**Computed effects of binder mutations on a three-helix minibinder against a PH domain-containing protein**

The surface covered by the binder lay mainly on the target's C-terminal helix, from Glu101 to Asp117. The loops that follow it and the N-terminal strand around His5 to Leu9 flanked this site. The target was a PH domain-containing protein from Euteleostomi, and the binder was an 80-residue minibinder of three helices.

Target sequence: MDRTHSVQLEGYLGRKHDLEAPNKRASNRSWNTLYCVLRNSELTFYKDAKSLALGVPYHGEEPFWLKNALCEVAADYKKKKHVFKLRLSNGSEWLFHGKDEDEMHTWLLGFNTAIIDSQSIKSKAQSLPLPPITTTDVNLTKKDKEKRFSFFPKKK

Starting binder sequence: MSLEERRRRIINRLLAVIYRKLDELPSEKDKRMIMRMLIIFKRRYAESGDAFFEFFYQQAKILLKVVDLRLKKYEKKQKQ

All structures and binding effects described here were computed, not measured. In the starting model, binder Ile11, Leu15, Ile18, Phe55, Phe56, Ile62 and Leu63 lay against the target helix. Binder Tyr19 reached the N-terminal strand, and binder Arg70 paired with target Asp102. Each mutant below was compared with the incumbent, the best design up to that point.

1. The first mutant carried Leu69→Phe in binder helix 3. The mutation was predicted to be tolerated, with affinity essentially unchanged, and the incumbent stayed. Leu69 had packed on target Glu101 and Asp102, whereas Phe69 kept only Asp102. The binder also shifted, and Tyr19 lost its hydrogen bonds to the backbone of target His5 and Val7. The larger aromatic ring brought no evident gain beside these acidic residues.

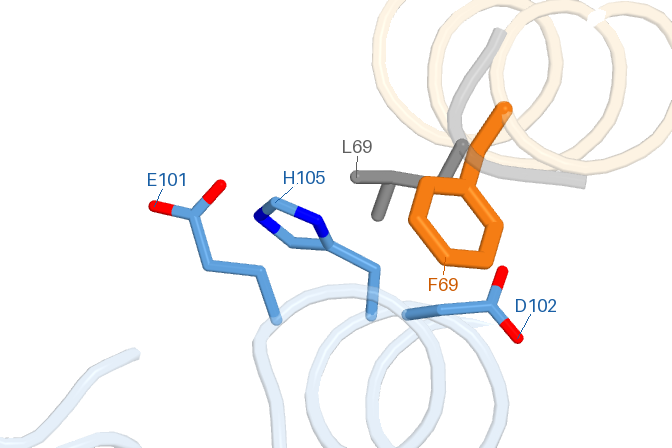
Close-up of binder Leu69→Phe, with the old side chain in gray, the new one in orange, and target Glu101, Asp102 and His105 in blue. Only one of the repeated predictions is pictured each time, with dashes for its possible hydrogen bonds; the text counts only contacts that most of the models share.

2. The next mutant combined Ile18→Val in helix 1 with Arg70→Gln in helix 3. Predicted affinity was much lower, and the incumbent was kept. Ile18 had packed on target Leu109 and Thr113; Arg70 had formed a salt bridge with Asp102 and a hydrogen bond to Thr106. The mutant could not be placed reliably on the target, so its new contacts are unknown. Glutamine has no charge to pair with Asp102, a plausible contributor, but the two mutations were not separated.

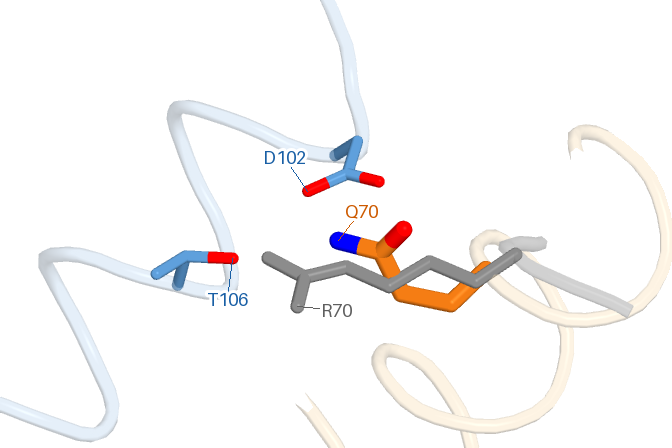
Close-up of binder Arg70→Gln, laid onto the earlier design's pose, with target Asp102 and Thr106.

3. Four mutations were made together: Glu4→Gln and Tyr19→Phe in helix 1, Tyr45→Leu in helix 2, and Ile62→Phe in helix 3. The combination was predicted to be severely damaging and was not carried forward. Glu4 had no steady target contact. Tyr19 had bonded to the backbone of target His5 and Val7, Tyr45 had packed on Lys145, and Ile62 had packed on His105, Leu108 and Leu109. With no dependable pose for the mutant, the loss cannot be assigned to any one of them.

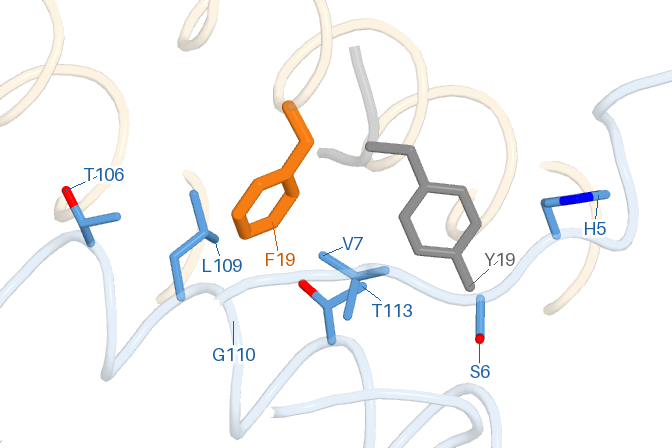
Close-up of binder Tyr19→Phe, with target His5, Ser6, Val7, Thr106, Leu109, Gly110 and Thr113.

4. Glu4→Asp in helix 1 was paired with Leu63→Ile in helix 3. Predicted affinity fell sharply, leaving the incumbent in place. Glu4 touched nothing steadily, while Leu63 had packed on target Leu109. Leucine and isoleucine are equal in size and both nonpolar, so the contacts do not explain so large a drop.

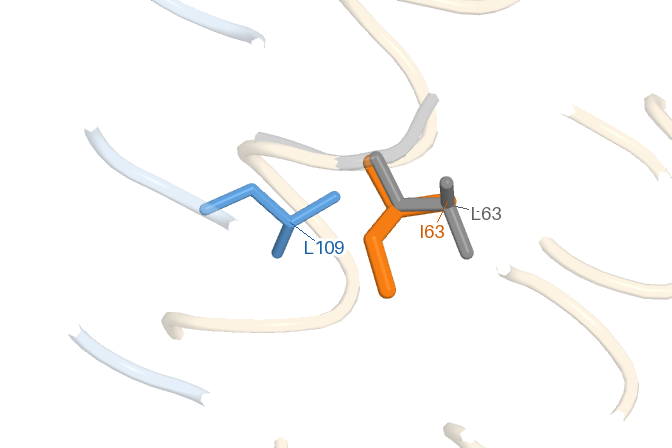
Close-up of binder Leu63→Ile, laid onto the earlier design's pose, with target Leu109.

5. Tyr19→Phe was then combined with Val66→Ile in helix 3. This pair was predicted to be advantageous, and the mutant became the incumbent. Phe19 gave up the hydrogen bonds to the strand backbone and packed on target Ser6 and Val7. Val66 had packed only on His105; Ile66 also reached Thr106 and Leu109. The larger nonpolar side chain at position 66 may have helped, although the binder shifted and the two effects were not isolated.

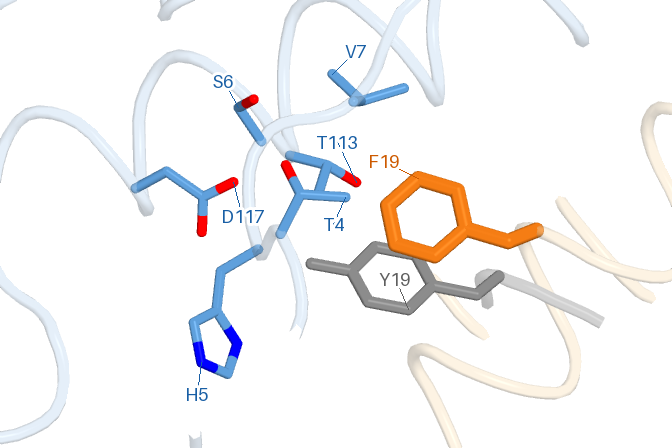
Close-up of binder Tyr19→Phe, with target Thr4, His5, Ser6, Val7, Thr113 and Asp117.

6. The following mutant carried Arg8→Tyr and Leu15→Tyr in helix 1, with Ile66→Lys and Arg70→Ala in helix 3. Its predicted affinity was much lower, and it was set aside. Arg8 had made only slight contact with target Lys122 and Gln126, and Leu15 had packed on Thr113. Ile66 had covered His105, Thr106 and Leu109, and Arg70 had held Asp102 and Thr106. Replacing nonpolar Ile66 with a charge and removing the charge of Arg70 could both have hurt, but no trustworthy pose was available to show how.

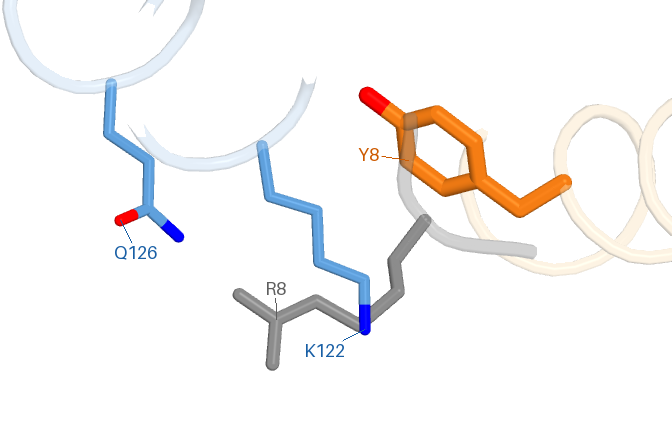
Close-up of binder Arg8→Tyr, laid onto the earlier design's pose, with target Lys122 and Gln126.

7. Ile18→Thr in helix 1 and Leu69→Met in helix 3 were tested together. The pair was predicted to be damaging, and the incumbent was retained. Ile18 had packed on target Leu109, but Thr18 made only marginal contact with it. Met69 still packed on Glu101 and Asp102. The smaller, more polar threonine is therefore the likelier source of the loss, though the binder also shifted.

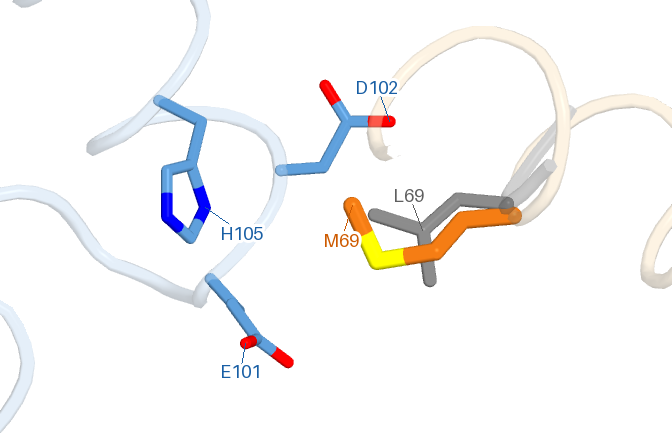
Close-up of binder Leu69→Met, with target Glu101, Asp102 and His105.

8. Glu4→Gln was combined with Phe55→Val in helix 3. Together they were predicted to be neutral, so the incumbent did not change. Glu4 had only grazed target Gln126, and Gln4 had no steady contact. Phe55 had packed on Asn112 and Ile116, while the smaller Val55 kept Ile116 alone. The binder settled in a different pose, which limits any residue-by-residue reading.

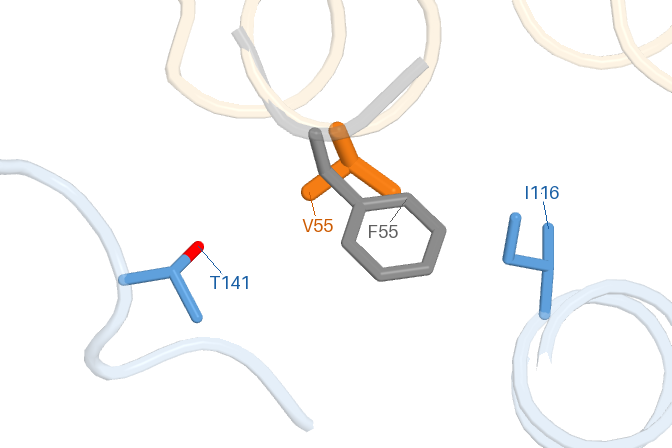
Close-up of binder Phe55→Val, with the old binder laid onto the new pose and target Ile116 and Thr141 shown.

9. Two helix 3 mutations followed, Glu54→Leu and Ile66→Met. Predicted affinity dropped steeply, and neither was carried forward. Glu54 had made little contact with target Arg148. Ile66 had packed on His105, Thr106 and Leu109. Methionine is also nonpolar, so loss of hydrophobic character does not account for the result, and the mutant's position on the target was too uncertain to supply another reason.

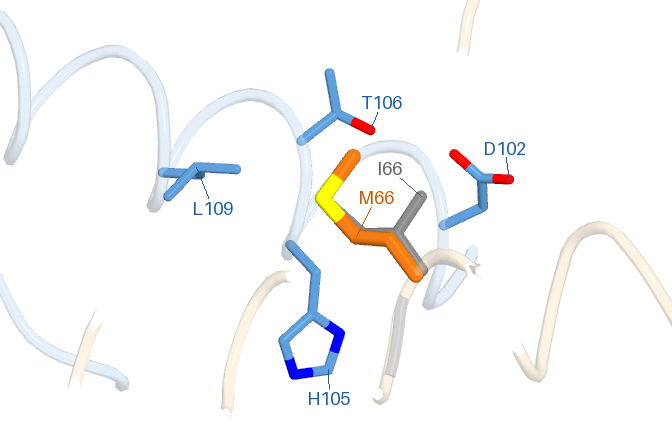
Close-up of binder Ile66→Met, laid onto the earlier design's pose, with target Asp102, His105, Thr106 and Leu109.

10. Ile66→Ser was tested alone. It was predicted to be highly damaging, and the incumbent remained. Because nothing else changed, the loss belongs to this position. Serine is small and polar, and probably could not replace the nonpolar packing of Ile66 on target His105, Thr106 and Leu109. The mutant had no reliable pose.

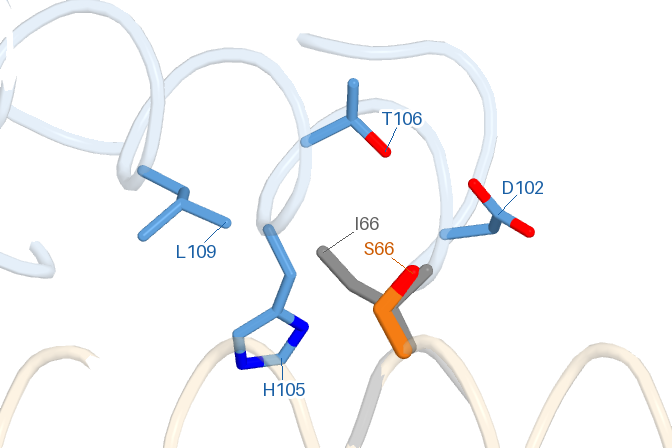
Close-up of binder Ile66→Ser, laid onto the earlier design's pose, with target Asp102, His105, Thr106 and Leu109.

11. This mutant joined Glu4→Asp and Ile18→Met in helix 1, Ser48→Glu in helix 2, and Lys65→Arg in helix 3. The set was predicted to be tolerated, with no meaningful change in affinity, and the incumbent stood. Asp4 and Glu48 had no steady target contact, and Met18 lost the packing of Ile18 on target Leu109. Arg65 preserved the salt bridge of Lys65 with Glu101, as its positive charge would allow, but not the packing on His105. The pose was different, so compensating effects cannot be excluded.

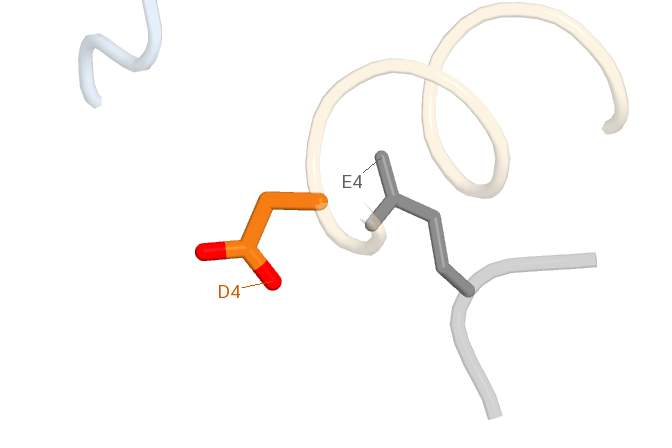
Close-up of binder Glu4→Asp, with the old binder laid onto the new pose; no target residue is close enough to be drawn.

12. Leu3→Phe in helix 1 was combined with Leu69→Ile in helix 3. Predicted affinity was practically unchanged, and the incumbent was kept. Position 3 had no steady target contact before or after. Ile69, like Leu69, packed on target Glu101 and Asp102, consistent with its similar size and polarity, even though the overall pose differed.

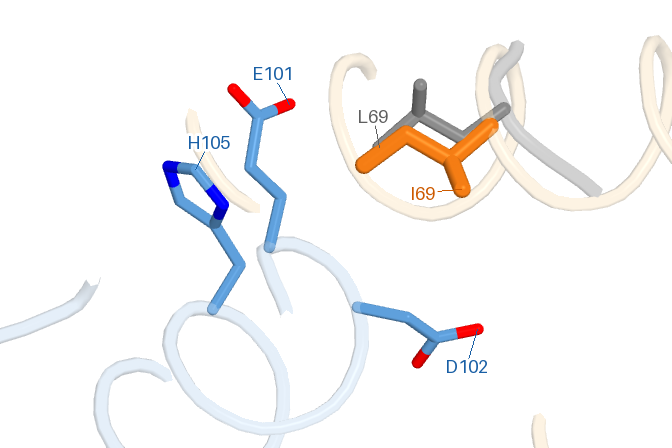
Close-up of binder Leu69→Ile, with the old binder laid onto the new pose and target Glu101, Asp102 and His105 shown.

13. Four mutations were combined: Leu15→Lys and Ile18→Val in helix 1, and Phe55→Gln and Gln59→Asn in helix 3. Predicted affinity was higher, and the mutant became the incumbent. Leu15 had packed on target Thr113; Lys15 instead formed a salt bridge with Asp117 and a hydrogen bond to the backbone of His5. Val18 kept Leu109. Gln55 retained Ile116 and gained a hydrogen bond to Gln119, while Asn59 packed on Asn112 and Ile116 and bonded to Thr113. The new polar and charged pairings plausibly helped, but their shares are unknown.

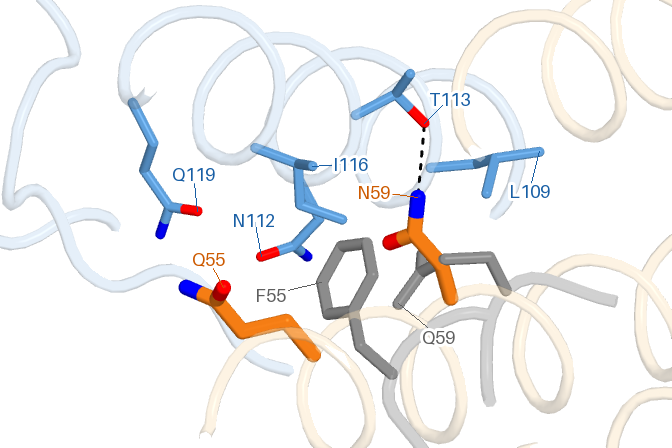
Close-up of binder Gln59→Asn and Phe55→Gln, with target Leu109, Asn112, Thr113, Ile116 and Gln119.

14. Asn12→Ser in helix 1 was paired with Arg70→Phe in helix 3. The pair was predicted to be strongly damaging and was dropped. Asn12 had no steady target contact, whereas Arg70 held target Asp102 by a salt bridge and Thr106 by a hydrogen bond. Phenylalanine cannot make that charge pairing, a likely part of the loss, although the mutant gave no dependable pose.

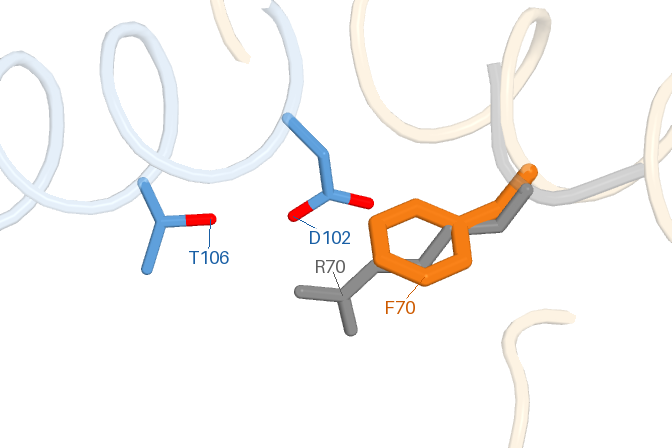
Close-up of binder Arg70→Phe, laid onto the earlier design's pose, with target Asp102 and Thr106.

15. Phe19→Met in helix 1 and Arg70→Gln in helix 3 came next. Predicted affinity was again far lower, and the incumbent was unchanged. Phe19 had packed on target Val7, and Arg70 had kept its links to Asp102 and Thr106. The mutant lost an aromatic ring at one position and a positive charge at the other; without a clear pose, the two losses cannot be weighed separately.

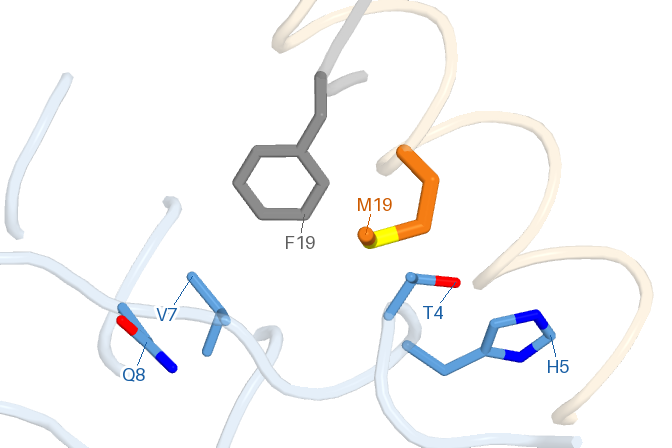
Close-up of binder Phe19→Met, with target Thr4, His5, Val7 and Gln8.

16. Phe19→Tyr was made alone. The mutation was predicted to be advantageous, and Tyr19 entered the incumbent. Its own contacts were weak: packing on target Val7 gave way to light contact with Gly110 and Thr113. As the binder shifted, however, Arg8 gained a salt bridge with Asp117 and a hydrogen bond to its backbone, while Lys15 lost its bond to the backbone of His5. The gain may thus have come from the new charge pairing of Arg8 rather than from Tyr19 directly.

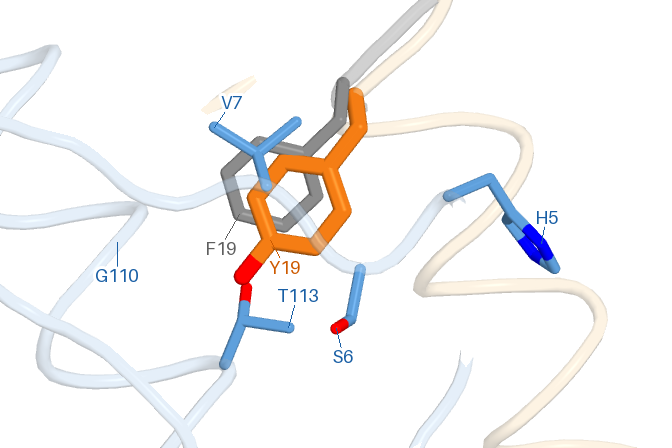
Close-up of binder Phe19→Tyr, with the old binder laid onto the new pose and target His5, Ser6, Val7, Gly110 and Thr113 shown.

17. Tyr19→Phe was combined with binder Leu38→Ile in helix 2. Predicted affinity was higher, and this mutant replaced the incumbent. Phe19 now packed on target Gln8, Leu38, Gly110 and Thr113, where Tyr19 had made only light contact. Binder residue 38 had no steady target contact in either form. Leu14 and Val18 gained packing on Thr113, while Leu22 and Phe56 lost contacts. The less polar ring of Phe19 may have suited this packing, but the contribution of Ile38 was not isolated.

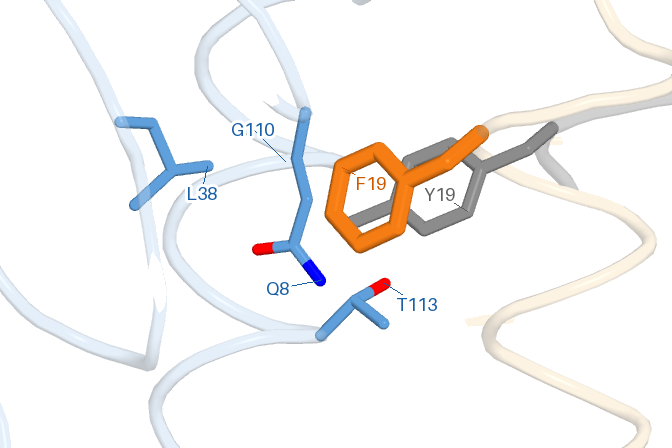
Close-up of binder Tyr19→Phe, with the old binder laid onto the new pose and target Gln8, Leu38, Gly110 and Thr113 shown.

The mutant in paragraph 17 was the best overall, with a predicted affinity much higher than that of the starting design. It differed from the start by Leu15→Lys, Ile18→Val, Tyr19→Phe, Leu38→Ile, Phe55→Gln, Gln59→Asn and Val66→Ile.

Final binder sequence: MSLEERRRRIINRLKAVVFRKLDELPSEKDKRMIMRMIIIFKRRYAESGDAFFEQFYQNAKILLKIVDLRLKKYEKKQKQ

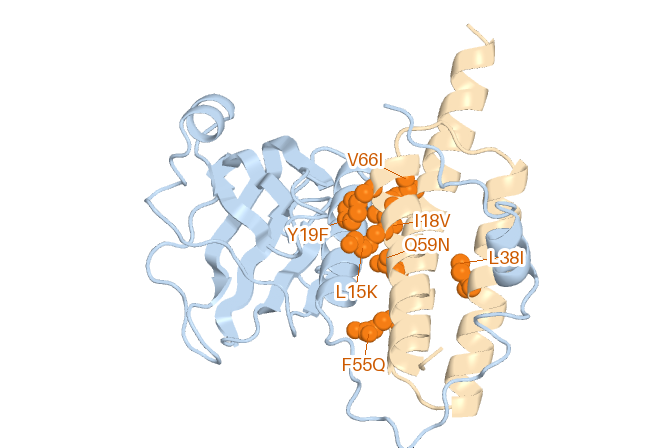
The whole final complex, with the target in pale blue, the binder in pale orange, and side chains that differ from the start as orange spheres.

For this target, the predictions favored a nonpolar core on the helix, bordered by charge pairs. Binder position 66 called for isoleucine, which packed on target His105 and Leu109: serine alone was highly damaging, and lysine and methionine failed in combinations. Ile62 and Leu63 completed this core, and the mutants that altered them fared badly, though never in isolation. Position 18 favored a nonpolar side chain near Leu109; valine appeared in both a successful and a failed combination, and threonine in a weaker one.

At the edges, the predictions favored positive side chains facing acidic target residues: Arg8 and Lys15 toward Asp117, and Arg70 toward Asp102. Every mutant lacking Arg70 was predicted to be much worse, although other mutations were always present. Gln55 and Asn59 suited the polar stretch from Asn112 to Gln119. Position 19 favored an aromatic residue, with the choice between phenylalanine and tyrosine depending on the surrounding pose, while position 69 accepted several nonpolar side chains. The predictions advise against polar replacements in the core and against giving up the charge of Arg70.